# Nanobody mutations against a ParE-like toxin

The surface this nanobody covers joins the target's N-terminal tail and first strand to neighbouring helices, mixing hydrophobic and polar side chains. The target is a ParE-like toxin domain protein from a bacterial type II toxin-antitoxin system.

Target sequence: MTHRLAQRPAFKRAYKRLHPNQREAVNDAIRTILADPASGEEKKGDLAGVRVFKFDCIHQTFLLAYTRDDALCTLLSLGPHENFYRDLKG

Starting nanobody: EVQLVESGGGLVQPGRSLTLSCAASGFTVSRYLMGWYRQAPGKQRELVAAILRGVTGYADSVKGRFTISRDNAKNSIYLQMNSLRPEDTALYYCARLDVIIASINIVWGQGTQVTVSS

Folding the sequences together gives this model.
């Protein structure tokens, strides 16, 4: 099984707090990332190796931070654009 | 009654081409993340190519040589494999990747053998 998913605690908590229609939008974002892991913007500096995928989540722009290696995609964090990077770095 | 049936495998010489086909039944391929995996002897199964709507992705080892495509009318996906090499020898599987509750479950086909040998 080459492409596995893992979830960090911050992602799990954010996902659980979403309404069902928001969760389905996140699932579709994950499907897009799995289809092409280069879909997210590659980050530099303190966040080297992290990619961030921007998508529409019902009424808001959401960001999904993830990393990937050969066989594993790790979902790091999820949320609206505001304070996203501050929380990701913290 | 979800089924994935691969075809098109065979024995070919290096540098030649093959097209693999995957016919799906019990669901509509255009609504799902679909992929081709391969498993060489003694190795783990690896994702080779994936497609979701207009987005496609490839393993580095096959970029520029392999192309995944979808025919919605035939409810099928394809893998065009060009410039085949001995290291492409593997059992190739069609797969549907179900992303539910931020996790993946995979529905597999039976596989079609590709052998590249001089």
């Amino acid at each position: 099984m080459t492409h596995r998913l893992a979830q960090r605690p911050a992602f799990k908590r954010a996902y659980k707090r979403l309404h069902p229609n928001q969760r389905e939008a996140v699932n579709d974002a994950i499907r897009t990332i799995l289809a092409d892991p280069a879909s997210g913007e590659e980050k530099k500096g303190d966040l080297a190796g992290v990619r961030v995928f921007k998508f529409d989540c019902i009424h808001q722009t959401f960001l999904l931070a993830y990393t990937r290696d050969d066989a594993l995609c790790t979902l790091l964090s999820l949320g609206p654009h505001e304070n996203f990077y501050r929380d990701l770095k913290g | 009654e979800v089924q994935l049936v691969e075809s098109g495998g065979g024995l070919v010489q290096p540098g030649r081409s093959l097209t693999l086909s995957c016919a799906a039944s019990g669901f509509t391929v255009s609504r799902y993340l679909m992929g081709w995996y391969r498993q060489a002897p003694g190795k783990q199964r690896e994702l080779v190519a994936a497609i979701l709507r207009g987005v496609t992705g490839y393993a580095d080892s096959v970029k520029g040589r392999f192309t995944i495509s979808r025919d919605n009318a035939k409810n099928s996906i394809y893998l065009q494999m060009n410039s085949l090499r001995p290291e492409d020898t593997a059992l190739y599987y069609c797969a549907r990747l179900d992303v539910i509750i931020a996790s993946i479950n995979i529905v597999w086909g039976q596989g079609t053998q590709v052998t590249v040998s001089s």

Every structure and effect on binding here is computed, not measured. Residues are numbered sequentially along each chain, without an antibody numbering scheme. Each round mutates the running best, initially the starting nanobody.

## 1. R53L/V99P

Suppose R53L/V99P is introduced. What happens to predicted binding?

It weakens greatly, and no reliable pose emerges. In CDR2, leucine cannot keep R53's salt bridge to target D28. In CDR3, proline may distort V99's fit against target N27, I30 and R31. Either could be responsible.

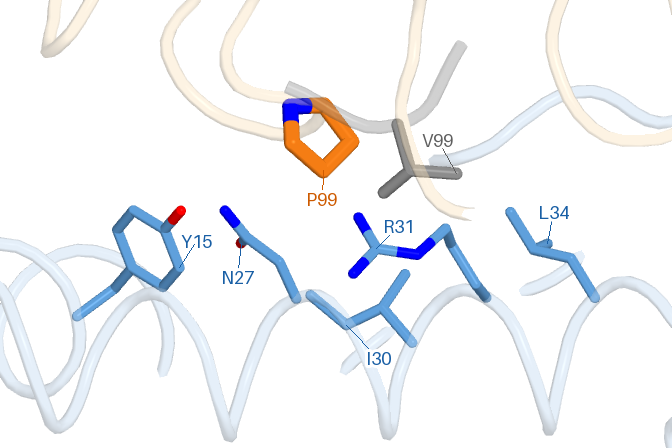
V99P near target N27, I30 and R31, with the old side chain gray, the new one orange and target residues blue. In every panel, a dashed line is a polar contact in that particular model; the text follows the consensus of the predictions, so the two can differ.

## 2. L52V/G54D

Is binding predicted to be tighter or looser after L52V/G54D?

Much tighter, and this CDR2 pair joins the running best. The shorter V52 still rests on target R31, while position 54 has no lasting contact before or after. Binder R53 gains a hydrogen bond to target T32, V55 shifts from target A35 to T32, and V99 loses its backbone bond to target R31. CDR2 may sit better, though neither mutation can claim sole credit.

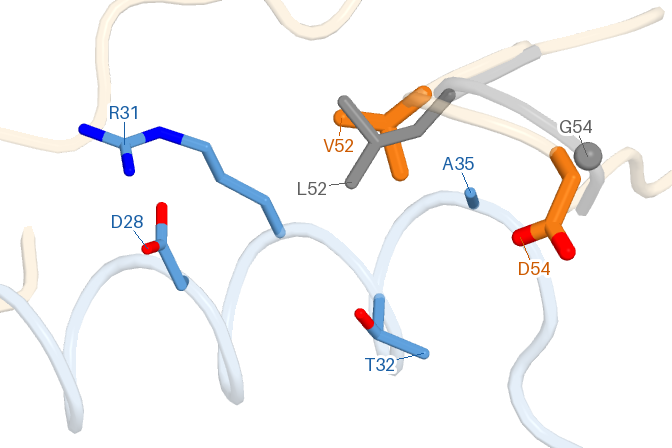
L52V/G54D near target D28, R31, T32 and A35.

## 3. L33V/S103P

Would L33V/S103P be expected to mature affinity?

No, predicted affinity erodes sharply, and the pose is uncertain. Valine may be too short to replace CDR1's L33 against target R31, L34 and A35. S103 only grazes target L5, but proline could bend CDR3.

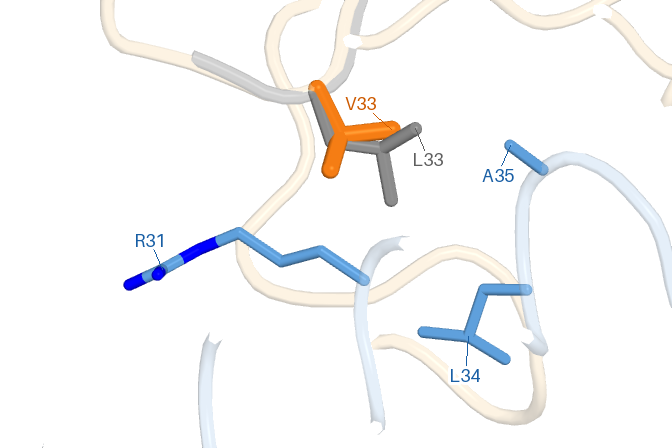
L33V laid onto the earlier pose, beside target R31, L34 and A35.

## 4. L97Y/I106Y

What would L97Y/I106Y do to binding?

It would probably weaken. In CDR3, L97 only brushes target H3, whereas Y97 presses against it and hydrogen-bonds to it. Y106 newly bonds to that histidine's backbone. These added contacts do not explain the decline.

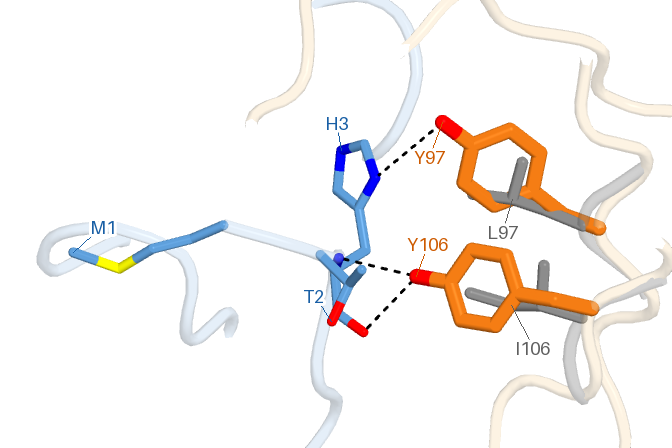
L97Y/I106Y near target M1, T2 and H3.

## 5. G57M/S103D

Tighter or looser in the model after G57M/S103D?

Far looser, with no dependable pose. CDR2's G57 bonds backbone to backbone with target A35, a close approach that methionine may obstruct. D103 would also put a charge near the target's hydrophobic L5.

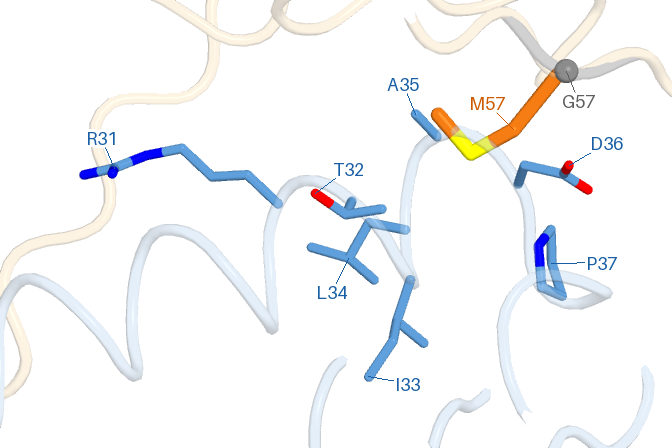
G57M laid onto the earlier pose, near target L34, A35 and D36.

## 6. A50R/R53N

Does A50R/R53N mature predicted affinity?

No, it erodes it severely, leaving the placement unresolved. CDR2's small A50 lies against target A35, where a long, charged arginine probably fits poorly. Asparagine may also fall short of target T32, which R53 reaches.

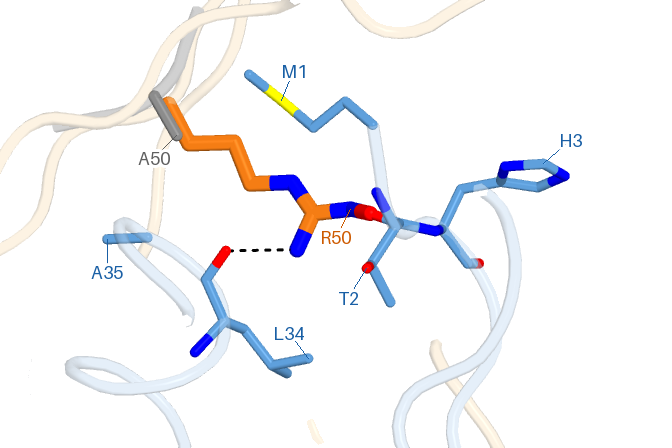
A50R near target M1, H3, L34 and A35.

## 7. L33Y/A102V

Suppose the binder carries L33Y/A102V. How does binding respond?

It likely weakens a great deal, and the model cannot settle on a pose. Tyrosine may crowd L33's site at target R31, L34 and A35. Branched valine could disturb CDR3's A102 site, which touches target F11 and Q7 and bonds to the latter through its backbone.

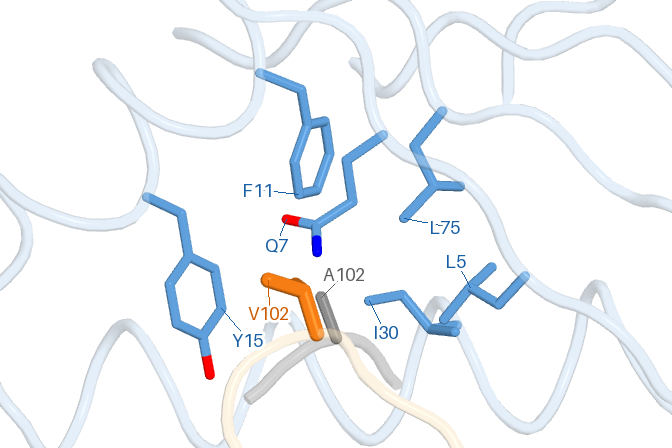
A102V near target Q7, F11 and Y15.

## 8. I101L/I104W

Should we expect tighter or looser binding from I101L/I104W?

Looser. In CDR3, L101 rests on target Y15, which I101 only skims. W104 keeps isoleucine's partners, target H3, R4, L5 and L34. The larger ring reaches nothing new, but the contacts show no clear cause for the loss.

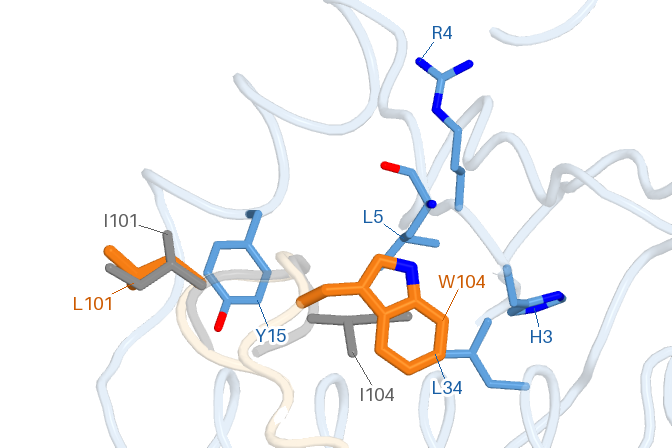
I101L/I104W near target H3, R4, L5, Y15 and L34.

## 9. R53S/G57W

Would R53S/G57W count as affinity-maturing?

No, modelled affinity drops steeply, with no trustworthy pose. Serine lacks arginine's reach toward target T32, and tryptophan adds bulk where G57 approaches target A35. Both positions have now changed in several losing pairs, but never alone.

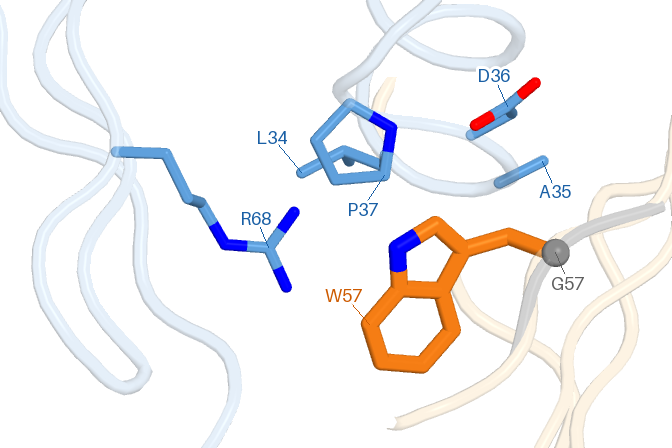
G57W laid onto the earlier pose, near target A35, D36, P37 and R68.

## 10. L33F/L97F

What happens to binding with L33F/L97F?

It probably becomes far weaker, and the new contacts cannot be established. Rigid rings replace leucines beside target R31, L34 and A35 (position 33) and target H3 (position 97). With rounds 3 and 7, this suggests that leucine's size and shape suit position 33.

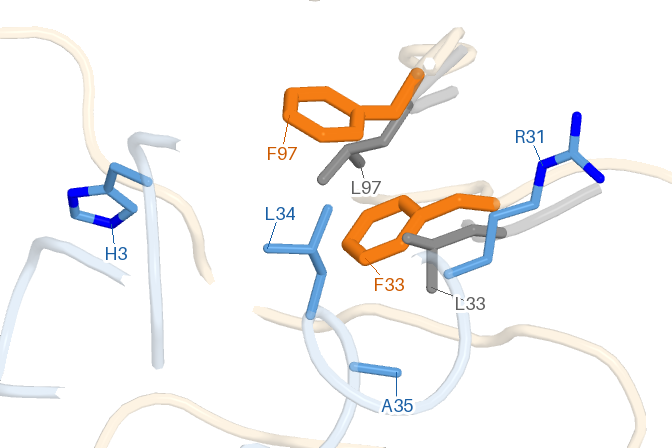
L33F/L97F near target H3, R31, L34 and A35.

## 11. R53P/I104V

Tighter or looser predicted binding after R53P/I104V?

Looser. P53 loses the hydrogen bond to target T32, and V104 keeps target L5 while giving up H3, R4 and L34. Binder V52 now touches target A35, but G57's backbone bond to it disappears, so proline may be reshaping CDR2.

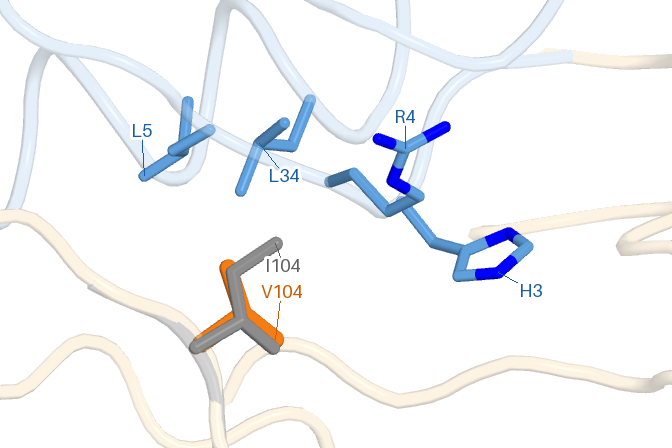
I104V near target H3, R4, L5 and L34.

## 12. I101G/I104M

Is I101G/I104M predicted to mature affinity?

Yes, by a large margin, making this the running best. Where I101 merely brushes target Q7 and Y15, G101 hydrogen-bonds through its backbone to target Y15 and N27. Removing the side chain plausibly lets the loop approach these polar groups.

M104 retains target H3 and R4 but loses L5 and L34. Binder V99 regains its backbone bond to target R31, while G57 loses its own to target A35. The mutations' contributions cannot be separated.

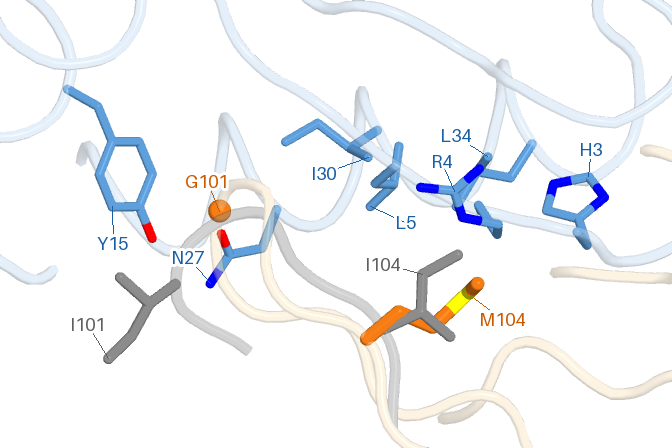
I101G/I104M near target H3, R4, Y15 and N27.

## 13. V55T/G101I

Suppose V55T/G101I is introduced. What becomes of binding?

It likely weakens. In CDR2, T55 touches target T32 just as valine does. I101 trades glycine's bonds to target Y15 and N27 for a backbone bond to target Q7. Added contacts from binder V99 and A102 apparently do not compensate.

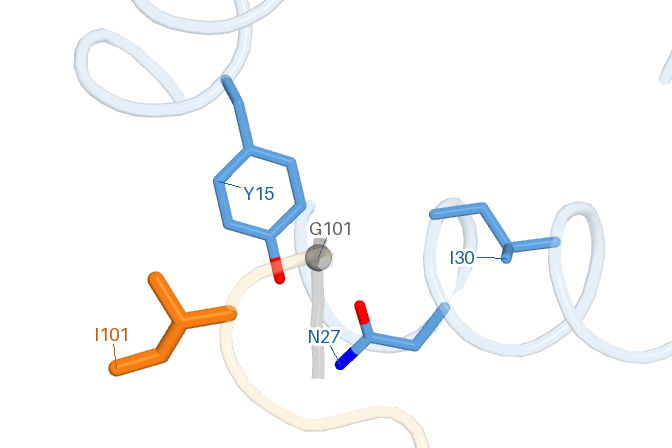
G101I near target Y15, N27 and I30.

## 14. I100N/G101A

Does modelled binding tighten or loosen with I100N/G101A?

It loosens greatly. CDR3 position 100 makes only glancing contact either way. A101's backbone bonds to target Q7 and N27, and it lies against target F11 and Y15, but the Y15 hydrogen bond is gone. Binder V99 shifts from target I30 and R31 to L34, suggesting a less favorable seating of the loop.

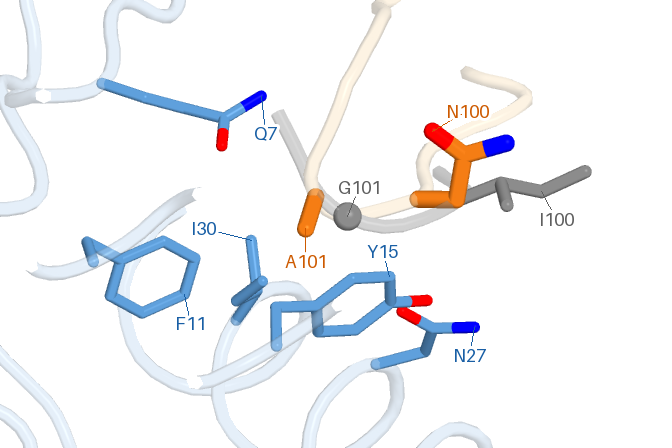
I100N/G101A near target Q7, F11, Y15, N27 and I30.

## 15. A102T/M104L

Would A102T/M104L mature affinity?

No, computed affinity erodes. T102 keeps alanine's contact with target Q7, adds a hydrogen bond to it and reaches target F11. L104 adds target L5 to H3 and R4. As in round 4, the extra contacts leave the decline unexplained.

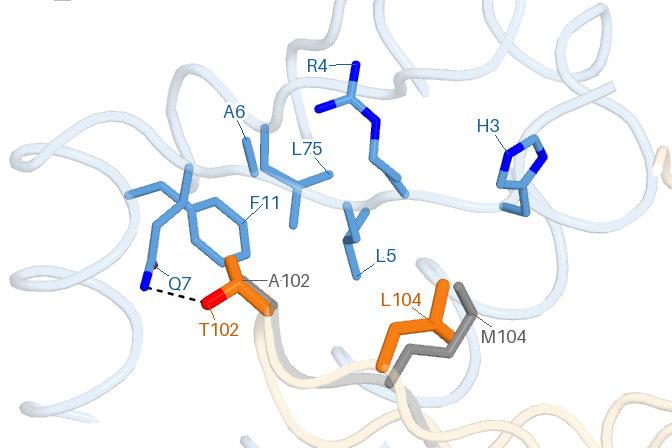
A102T/M104L near target H3, R4, L5, Q7 and F11.

## 16. V55T/G101K

How would binding change with V55T/G101K?

It would probably weaken. T55 stays on target T32, while K101's backbone bonds to target Q7 instead of Y15 and N27. Binder G57 recovers its bond to target A35, but A102 slips off target Q7. The resemblance to round 13 points to losing glycine, although both rounds share V55T.

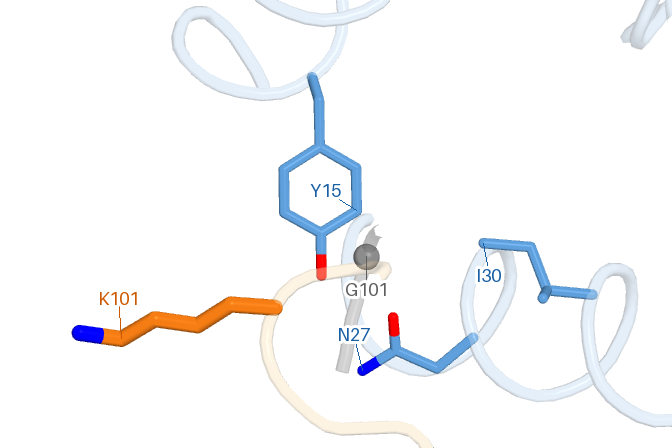
G101K near target Y15, N27 and I30.

## 17. V99I/G101I

Tighter or looser in the prediction after V99I/G101I?

Much looser. The larger I99 adds target N27 and L34 to its contacts but loses the backbone bond to target R31. I101 forfeits the bonds to target Y15 and N27. Extra hydrophobic bulk seems a poor substitute, even with backbone bonds restored at binder G57 and A102.

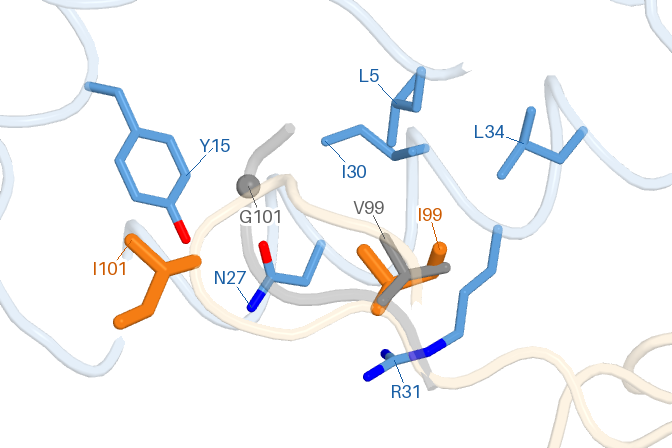
V99I/G101I near target Y15, N27, I30, R31 and L34.

## 18. G101L/A102T

Is G101L/A102T expected to mature affinity?

No, it is predicted to erode it heavily. T102 hydrogen-bonds to target Q7 and meets target F11 and Y15, yet L101 only skims the surface, without glycine's bonds to target Y15 and N27. Losing those bonds may be why this pair fares worse than round 15, which shares A102T.

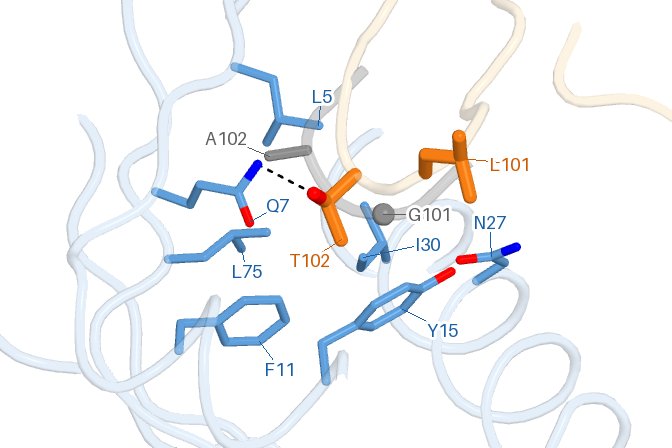
G101L/A102T near target Q7, F11, Y15 and N27.

## 19. A50V/M104V

Suppose A50V/M104V is introduced. What happens to binding?

It likely improves, and the pair joins the running best. V50 keeps target A35 and also reaches target M1, plausibly filling a small hydrophobic gap. V104 exchanges target H3 and R4 for L5. In the framework, Y37 now touches and hydrogen-bonds to target H3, and L47 gains target T2.

Some contacts go, including binder V99's backbone bond to target R31. V104 also appears in round 11's losing pair, so any benefit may depend on context.

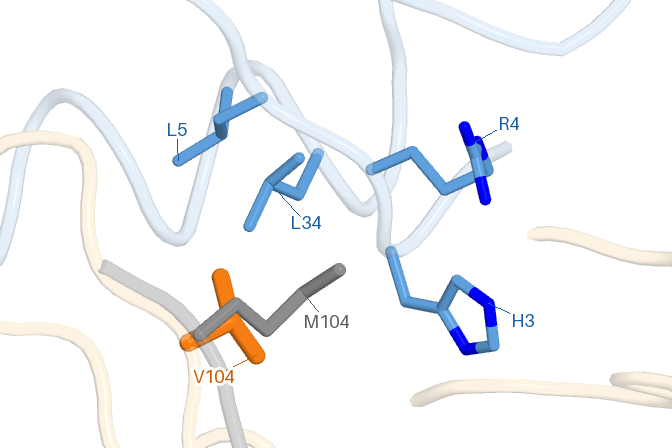
M104V near target H3, R4, L5 and L34.

## What this target wants from a binder

The best design overall comes from round 19. It carries A50V/L52V/G54D/I101G/I104V and is predicted to bind far better than the start, with a confidently modelled interface.

Final nanobody: EVQLVESGGGLVQPGRSLTLSCAASGFTVSRYLMGWYRQAPGKQRELVAVIVRDVTGYADSVKGRFTISRDNAKNSIYLQMNSLRPEDTALYYCARLDVIGASVNIVWGQGTQVTVSS

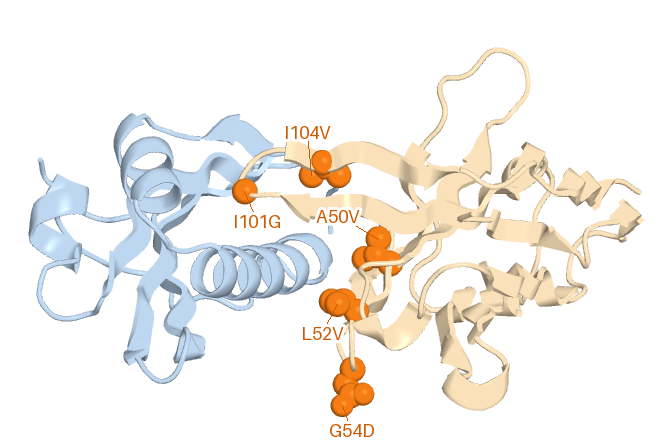
The final complex, with the target pale blue, the binder pale orange and side chains that differ from the start as orange spheres.

Because mutations come in pairs, preferences at single positions are inferences. The predictions favor modest aliphatic side chains along the target helix bearing I30, R31, L34 and A35, supplied by binder L33, V50, V52 and V99. Beside them, binder R53 offers the length and charge for a salt bridge to target D28 and a hydrogen bond to target T32.

In CDR3 they favor small residues: G101 with its backbone bonded to target Y15 and N27, A102 against target Q7, and V104 against target L5. Binder Y37, L47 and L97 hold the target's tail around H3.

The predictions discourage any side chain at binder position 101, replacing L33 or R53, large residues at 50 or 57, and the prolines and aromatic rings tried in the loops. They favor a close fit of compact side chains over simply adding contacts.